# Designing a nanobody against a DUF4286 protein

The target is a DUF4286 domain-containing protein from Cytophagia.

Target sequence: MILYNTTYSVADEVAADWLRWMKRFFLPAVMATELPVSHKILRLLTELDNGGTTYSVQLDFTTMADYAAYQQYHADALRERIQHRFGNQFISFDTLLEEA

Starting nanobody, numbered sequentially along the chain: EVQLVESGGGLVQPGGSLTLSCAASGFTRIPFLMAWYRQAPGKKRELVAGILVNGVTDYMDSVKGRFTISRDNAKNSVYLQMNSLRAEDTAVYYCAAEVTGKYLNEEYWGQGTLVTVSS

Computed backbone of the complex, before any changes:
């Protein structure tokens, strides 16, 4: 199982709207690619007082090949949708993980 | 061949209404996303409204409560009901559709229909 994690720091003013949009619009679009097998959104409880609300958006892939196909065919378009909707109101970084 | 053809544009007074329609042909899969974009002269094209195959919608802030997007999945048609039109809504409106699969992400565009809101 391959875990693709994106950590988002979202401006407090839009965090509720960001979360609602992610659940209602973005994640259905991600799952329509048929490549991730599951997803989860988590909120960071131990905030470092960095001026935003932190979320982890996690996608599980059965294989590296499915992850690679997601990156090749879909990831840029999906990333652009977040950027278009919330542009200067968040920052993010990705980590790719495997069960140990 | 996939084709998207917009219709319903025209000249309308402020406060008026228009319905845009997008007729689609040539799709072998139901588009996951259908959307309306607009572009005013000298400005970047912007997403006005989108609708997923399951009926979930999203709107840009300036049109919320005034515009309604809908779709007919059997016809692969999408519609934009525009109410309470303002001068700043003047633009060429484009229909777009996205077809998604494991190894496929294809985006299709119509030719556009002009909406002019003027006294």
């Amino acid at each position: 199982m391959i875990l693709y994690n994106t950590t988002y720091s979202v401006a407090d003013e839009v965090a509720a709207d960001w979360l609602r949009w992610m659940k209602r619009f973005f994640l259905p679009a991600v799952m329509a690619t048929e490549l991730p097998v599951s997803h989860k959104i988590l909120r960071l409880l131990t905030e470092l007082d960095n001026g935003g609300t932190t979320y982890s958006v996690q996608l599980d892939f059965t294989t590296m090949a499915d992850y690679a196909a997601y990156q090749q065919y879909h990831a840029d378009a999906l990333r652009e949708r977040i950027q278009h909707r919330f542009g200067n109101q968040f920052i993010s970084f990705d980590t790719l993980l495997e069960e140990a | 061949e996939v084709q998207l053809v917009e219709s319903g544009g025209g000249l309308v007074q402020p406060g008026g209404s228009l319905t845009l329609s997008c007729a689609a042909s040539g799709f072998t899969r139901i588009p996951f996303l259908m959307a309306w974009y607009r572009q005013a002269p000298g400005k970047k094209r912007e997403l006005v409204a989108g609708i997923l195959v399951n009926g979930v919608t999203d709107y840009m802030d300036s049109v919320k409560g005034r515009f309604t997007i809908s779709r007919d999945n059997a016809k692969n048609s999408v519609y934009l009901q525009m109410n309470s039109l303002r001068a700043e809504d003047t633009a060429v409106y484009y229909c777009a559709a996205e077809v998604t699969g494991k190894y496929l992400n294809e985006e299709y565009w119509g030719q556009g229909t002009l909406v002019t809101v003027s006294s």

Every structure here is a computed model, and every binding outcome is a prediction drawn from such models rather than a measurement.

## Around target F25 and H74

Binder G50, in CDR2, only grazes target F25. What happens when G50S gives it a small side chain? Predicted binding is essentially unchanged. The serine rests against F25, while binder F32 loses its contact with target P28, so gain and loss may cancel. The starting design remains the incumbent, the best so far, on which the next mutant is built.

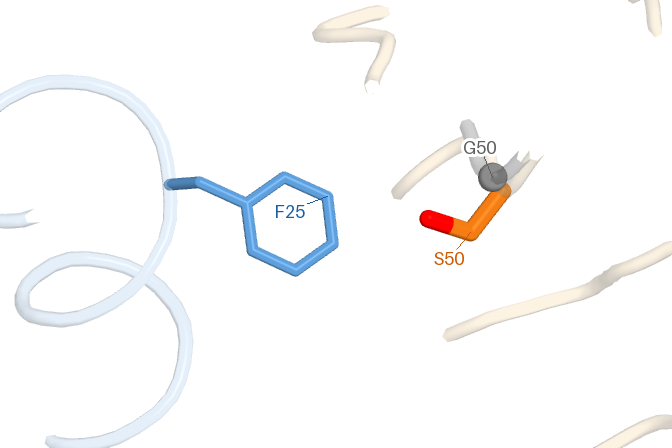
G50S beside target F25, with the old side chain gray, the new one orange and target residues blue, as in all the close-ups. Throughout, dashed lines are the polar contacts of just the one model drawn; the description keeps to bonds found in a majority of the models.

Binder N54, in CDR2, has no lasting contact with the target. K102, in CDR3, lies against target E34 and L35 and makes a backbone hydrogen bond to target H74. What do N54S and K102R do together? They make a better predicted binder, which becomes the incumbent. R102 keeps the lysine's contacts and adds a salt bridge with target D66, a hydrogen bond to the backbone of E34 and a backbone-to-backbone bond with target T33. Arginine's broad, charged head can serve several partners at once, a plausible reason for the gain, though its effect is not separated from that of N54S.

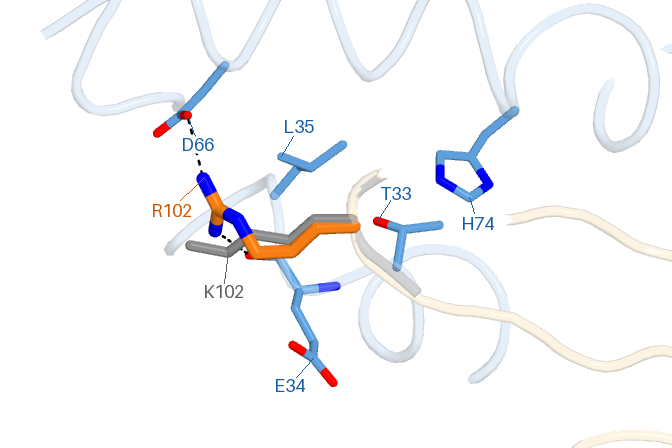
K102R with target T33, E34, L35, D66 and H74.

Next along CDR3, Y103 sits against target A69 and Y73, while L104 brushes target Y73 and H74. How does a mutant with Y103P and L104I fare? By the model it is far less likely to bind, and both mutations are dropped. No reliable arrangement of the complex emerges, so there are no new contacts to read. Proline removes an aromatic ring and restricts the backbone, either of which could upset the loop, but L104I may share the blame.

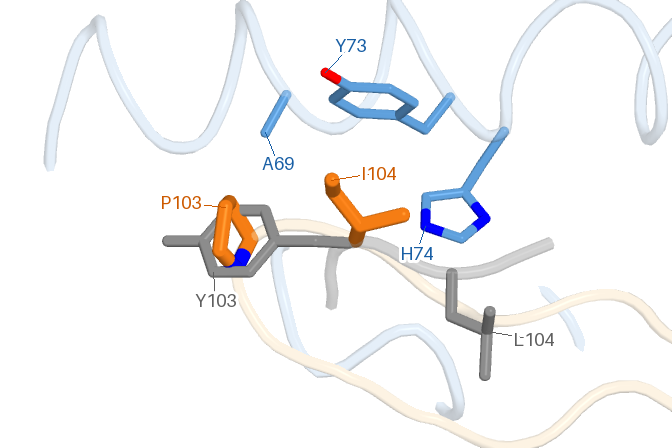
Y103P and L104I with target A69, Y73 and H74.

Binder T57, in CDR2, skims target F25, and G101, in CDR3, hydrogen-bonds through its backbone to target H74. What follows from T57P with G101L? The prediction hardly moves, and the incumbent stays. P57 makes only glancing contact with target R24 and F25, L101 keeps the bond to H74, and binder L52 picks up target P28. Position 101 seems to work through its main chain, which leucine can supply too.

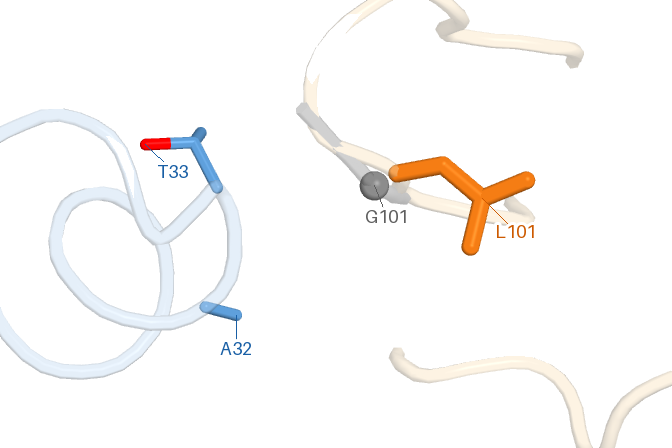
G101L with target A32 and T33.

## Around target A77, R81 and F25

E98, in the binder's CDR3, forms a salt bridge with target R81. What does E98D do, keeping the charge on a side chain one carbon shorter? It is predicted to impair binding severely, so E98 stays. The model cannot place this mutant on the target with any certainty. Aspartate may fall short of R81, which would make reach as important here as charge.

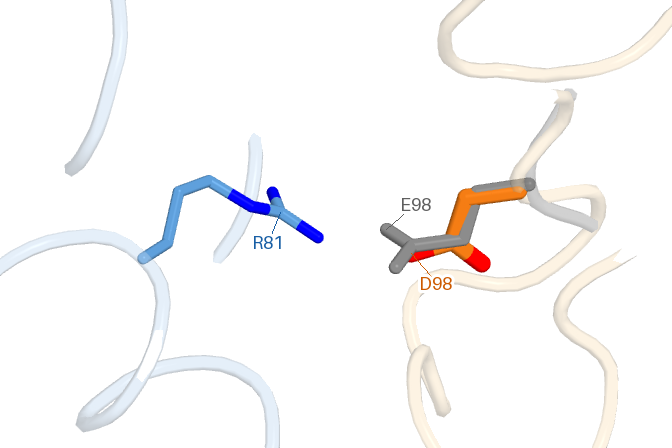
E98D near target R81, with the mutant laid onto the earlier design's pose.

Binder T57 still only skims target F25, and N105, in CDR3, makes faint contact with target Y73, H74 and A77. Where do T57A and N105H take the design? It becomes more likely to bind, by the model, and both mutations enter the incumbent. A57 is as marginal against F25 as the threonine, whereas H105 settles onto A77. A flat ring covering a small nonpolar side chain could explain the gain, although neither mutation is tested alone.

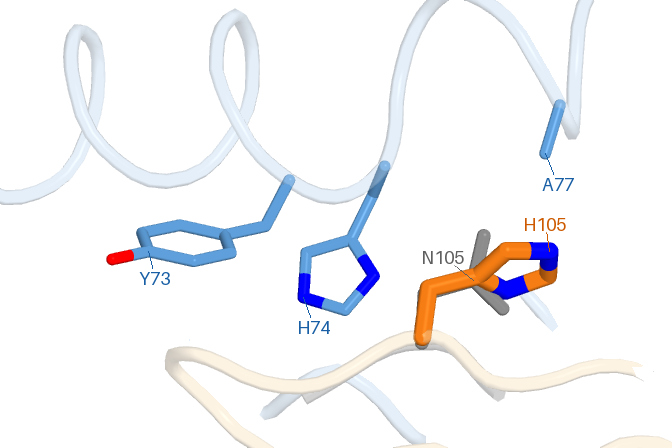
N105H with target Y73, H74 and A77.

Target F25 has binder L33, from CDR1, pressed against it and binder G50 just within reach. What if both grow, through L33Y and G50L? The result is a poorer predicted binder and is set aside. L50 and binder V56 now meet F25, but Y33 lies against target R81 instead, and binder D58 loses its packing with target W21. The added bulk may shift how CDR2 sits, though it is unclear which mutation matters more.

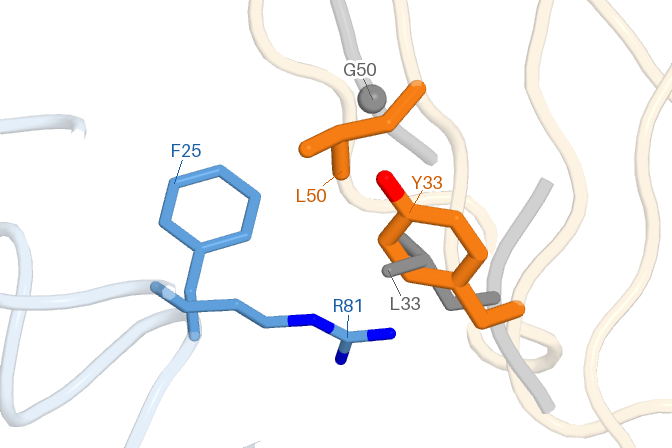
L33Y and G50L with target F25 and R81.

## Around target T33

Binder T100, in CDR3, rests on target T33. What comes of T100I, which trades a hydroxyl for more hydrocarbon? The mutation is predicted to improve binding and is carried forward. I100 spans target A29, A32 and T33. Binder H105 also gains a hydrogen bond to target H74 and packing with H74 and L78, while binder R102 gives up its packing with target E34. The alanines and the threonine methyl offer a largely nonpolar stretch of helix, which isoleucine probably covers more fully.

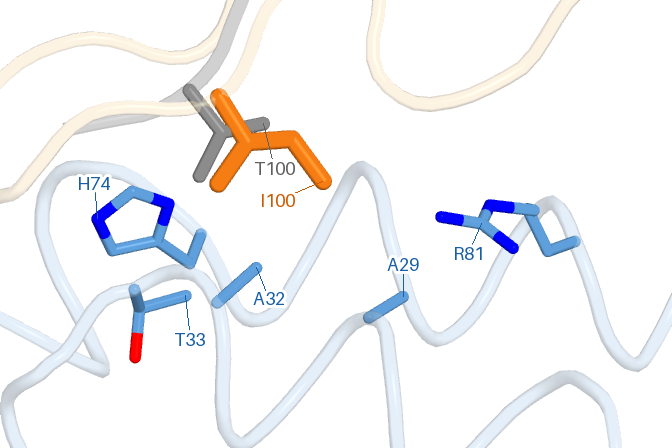
T100I with target A29, A32, T33, H74 and R81.

In the incumbent, binder R29 of CDR1 scarcely reaches target E34, and I100 covers target A29, A32 and T33. How does R29F behave when paired with the reversal I100T? This mutant is less likely to bind, by the model, and is not kept. F29 finds no stable partner, T100 retreats to T33, and binder H105 loses its recent contacts with target H74 and L78. Binder R102 regains its packing with E34 and binder D61 forms a salt bridge with target R85, apparently without making up the difference. The reversal probably accounts for some of the decline, given the effect of T100I alone, but the share of R29F is unknown.

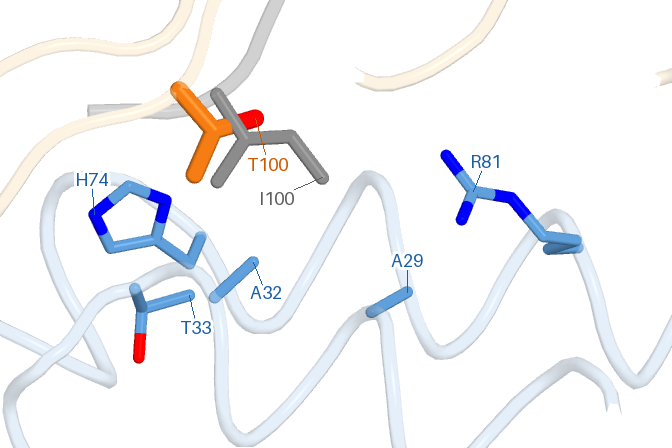
I100T with target A29, A32, T33, H74 and R81.

## The CDR2 and CDR3 surfaces

Binder L52, in CDR2, leans on target F25. What happens when L52F offers that ring an aromatic partner? The mutant is a far poorer predicted binder, and leucine stays. F52 touches target F25 and P28, and binder D58 gains a salt bridge with target R24. Yet binder L33, V56 and D58 lose their packing with target F25, R24 and W21, respectively. The larger ring seems to win its own contacts by displacing its neighbors.

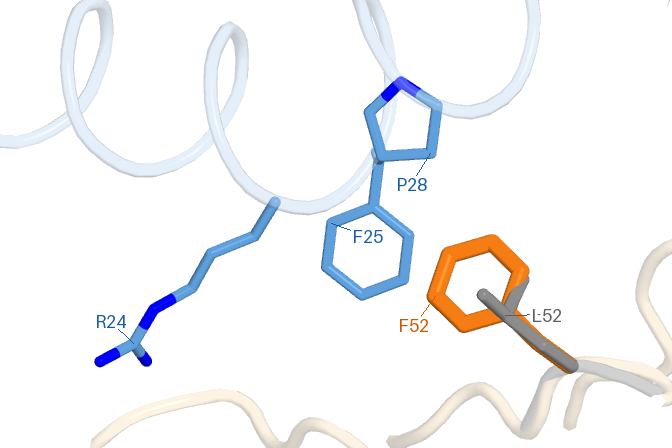
L52F with target R24, F25 and P28, the old binder laid onto the new pose.

Binder R102 forms a salt bridge with target D66, lies against target L35, and hydrogen-bonds to the backbone of target E34 and, through its own backbone, to target H74. What does R102Y make of this site? It is predicted to impair binding greatly, so the incumbent keeps arginine. Y102 packs against E34 and L35 and retains the H74 bond, but it loses the bond to the E34 backbone and offers D66 only a neutral hydrogen bond. This acidic corner probably favors a positive charge, which arginine appears to deliver to D66 better than the original lysine.

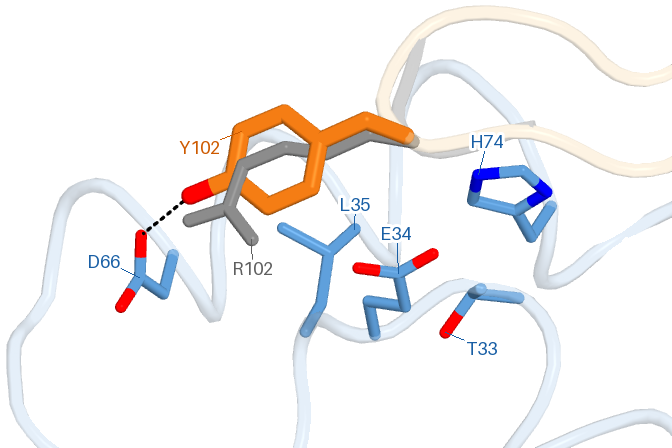
R102Y with target T33, E34, L35, D66 and H74.

Back at binder L52 and its contact with target F25, what if L52G removes the side chain altogether? Binding becomes far less likely, by the model, and the mutation is discarded. G52 hardly reaches F25, binder L33 loses that ring too, and binder D58 no longer packs with target W21. Glycine probably leaves a gap and loosens the loop. Taken with L52F, this suggests a site with limited tolerance for size in either direction.

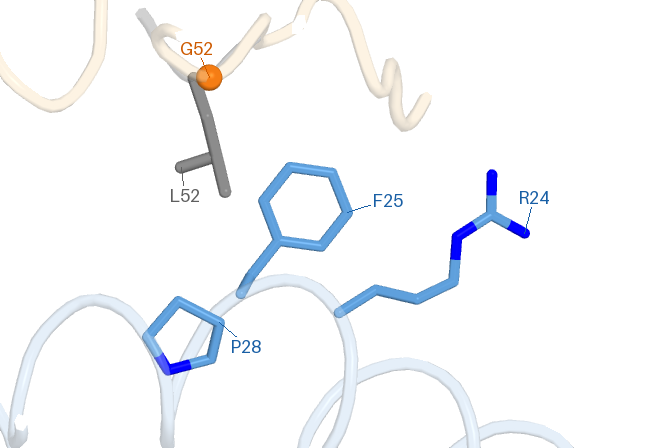
L52G with target R24, F25 and P28.

Binder L52 shares target F25 with binder D58, which also lies against target W21 and forms a salt bridge with target R85. How do L52V and D58E fare together? Predicted binding is about level, and the incumbent stands. V52 still meets F25, while E58 keeps F25 and the salt bridge and engages W21 by a hydrogen bond instead. Binder L33 loses F25, but binder K64 is no longer close to the like charge of R85. Both mutations preserve the local chemistry and may simply be tolerated, or their effects may offset each other.

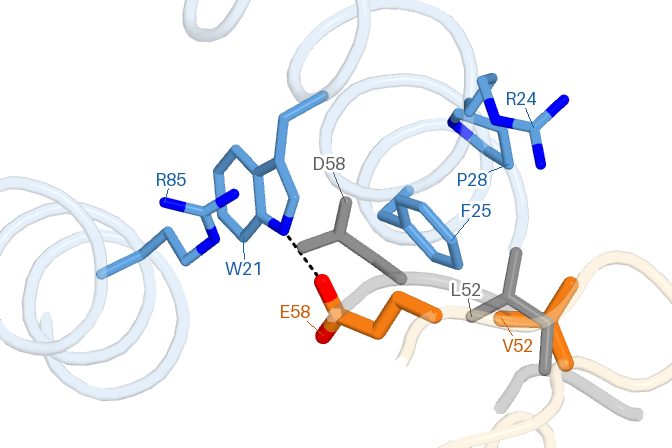
D58E and L52V with target W21, R24, F25, P28 and R85.

V56, also in the binder's CDR2, sits against target R24. What does the larger side chain of V56Y bring? It gives a poorer predicted binder, and valine is retained. Y56 reaches both R24 and target F25, but binder D58 loses its packing with target W21 and F25. As at position 52, an added ring appears to cost a neighbor its place.

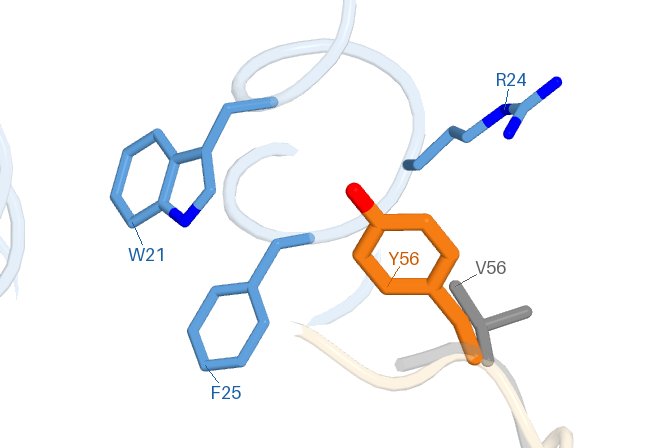
V56Y with target W21, R24 and F25.

Binder G101 contributes its backbone hydrogen bond to target H74. What does G101L do on its own, in the present incumbent? The mutant is about as likely to bind, by the model, and is not adopted. The bond persists and the leucine adds no contact, supporting the idea that the main chain does the work here.

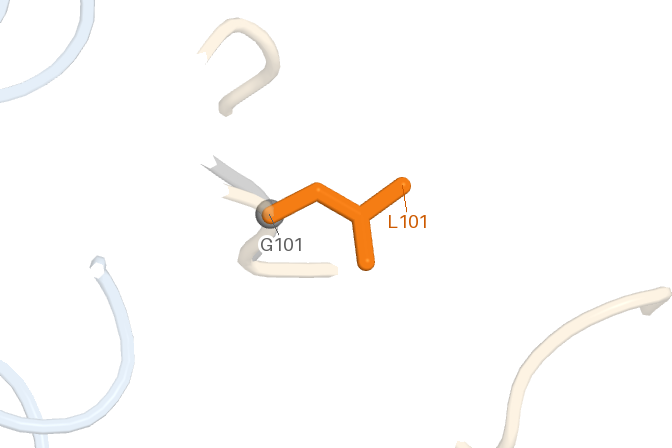
G101L, with no target residue close enough to be drawn.

Binder L104 lightly touches target Y73 and H74, while H105 hydrogen-bonds to H74 and nestles against target H74, A77 and L78. What happens when L104G and H105S shrink both? The pair is predicted to impair binding sharply, and the incumbent is unchanged. G104 keeps the faint contacts, but S105 merely grazes H74. Farther off, binder L33 and D58 lose their packing with target F25 and W21, respectively, although binder R29 gains a salt bridge with target E34 and binder K64 no longer sits near target R85. Losing the histidine ring is a likely cause, and a more flexible loop at G104 could contribute.

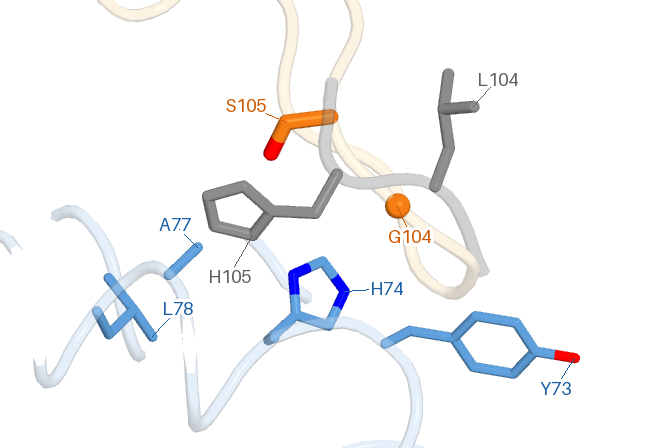
H105S and L104G with target Y73, H74, A77 and L78.

## The interface as a whole

The best design overall carries N54S, T57A, T100I, K102R and N105H. It is a far better predicted binder than the starting nanobody, and its interface is modeled with confidence.

Final sequence: EVQLVESGGGLVQPGGSLTLSCAASGFTRIPFLMAWYRQAPGKKRELVAGILVSGVADYMDSVKGRFTISRDNAKNSVYLQMNSLRAEDTAVYYCAAEVIGRYLHEEYWGQGTLVTVSS

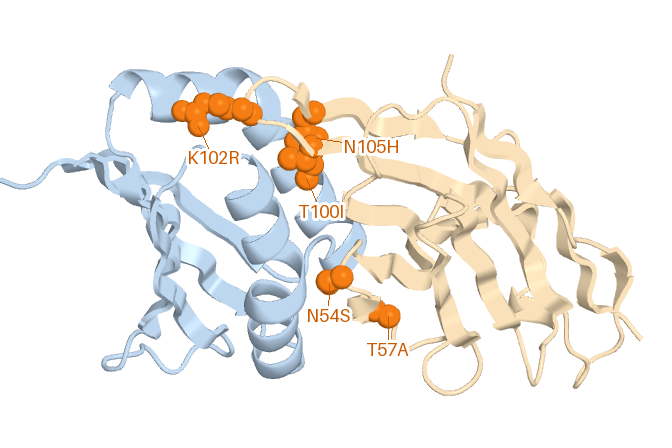
The whole final complex, with the target pale blue, the binder pale orange and the side chains that differ from the start as orange spheres.

What, then, does this target want from a binder? In CDR3, the predictions favor a glutamate at 98 long enough to reach target R81, a nonpolar isoleucine at 100 over target A29, A32 and T33, and an arginine at 102 for target D66 and the E34 backbone. They also favor tyrosine at 103 against target A69 and Y73, and histidine at 105 against target H74, A77 and L78, though that evidence comes from paired mutations. Position 101 accepts glycine or leucine.

In CDR2, the predictions favor moderate aliphatic side chains at 52 and 56, against target F25 and R24, and an acid at 58 that engages target W21, F25 and R85. They argue against aromatic rings at 52 or 56, glycine at 52, and enlarging 33 and 50 together. In CDR3, they warn against shortening the acid at 98, trading the charge at 102 for tyrosine, combining Y103P with L104I, and paring down 104 and 105 together.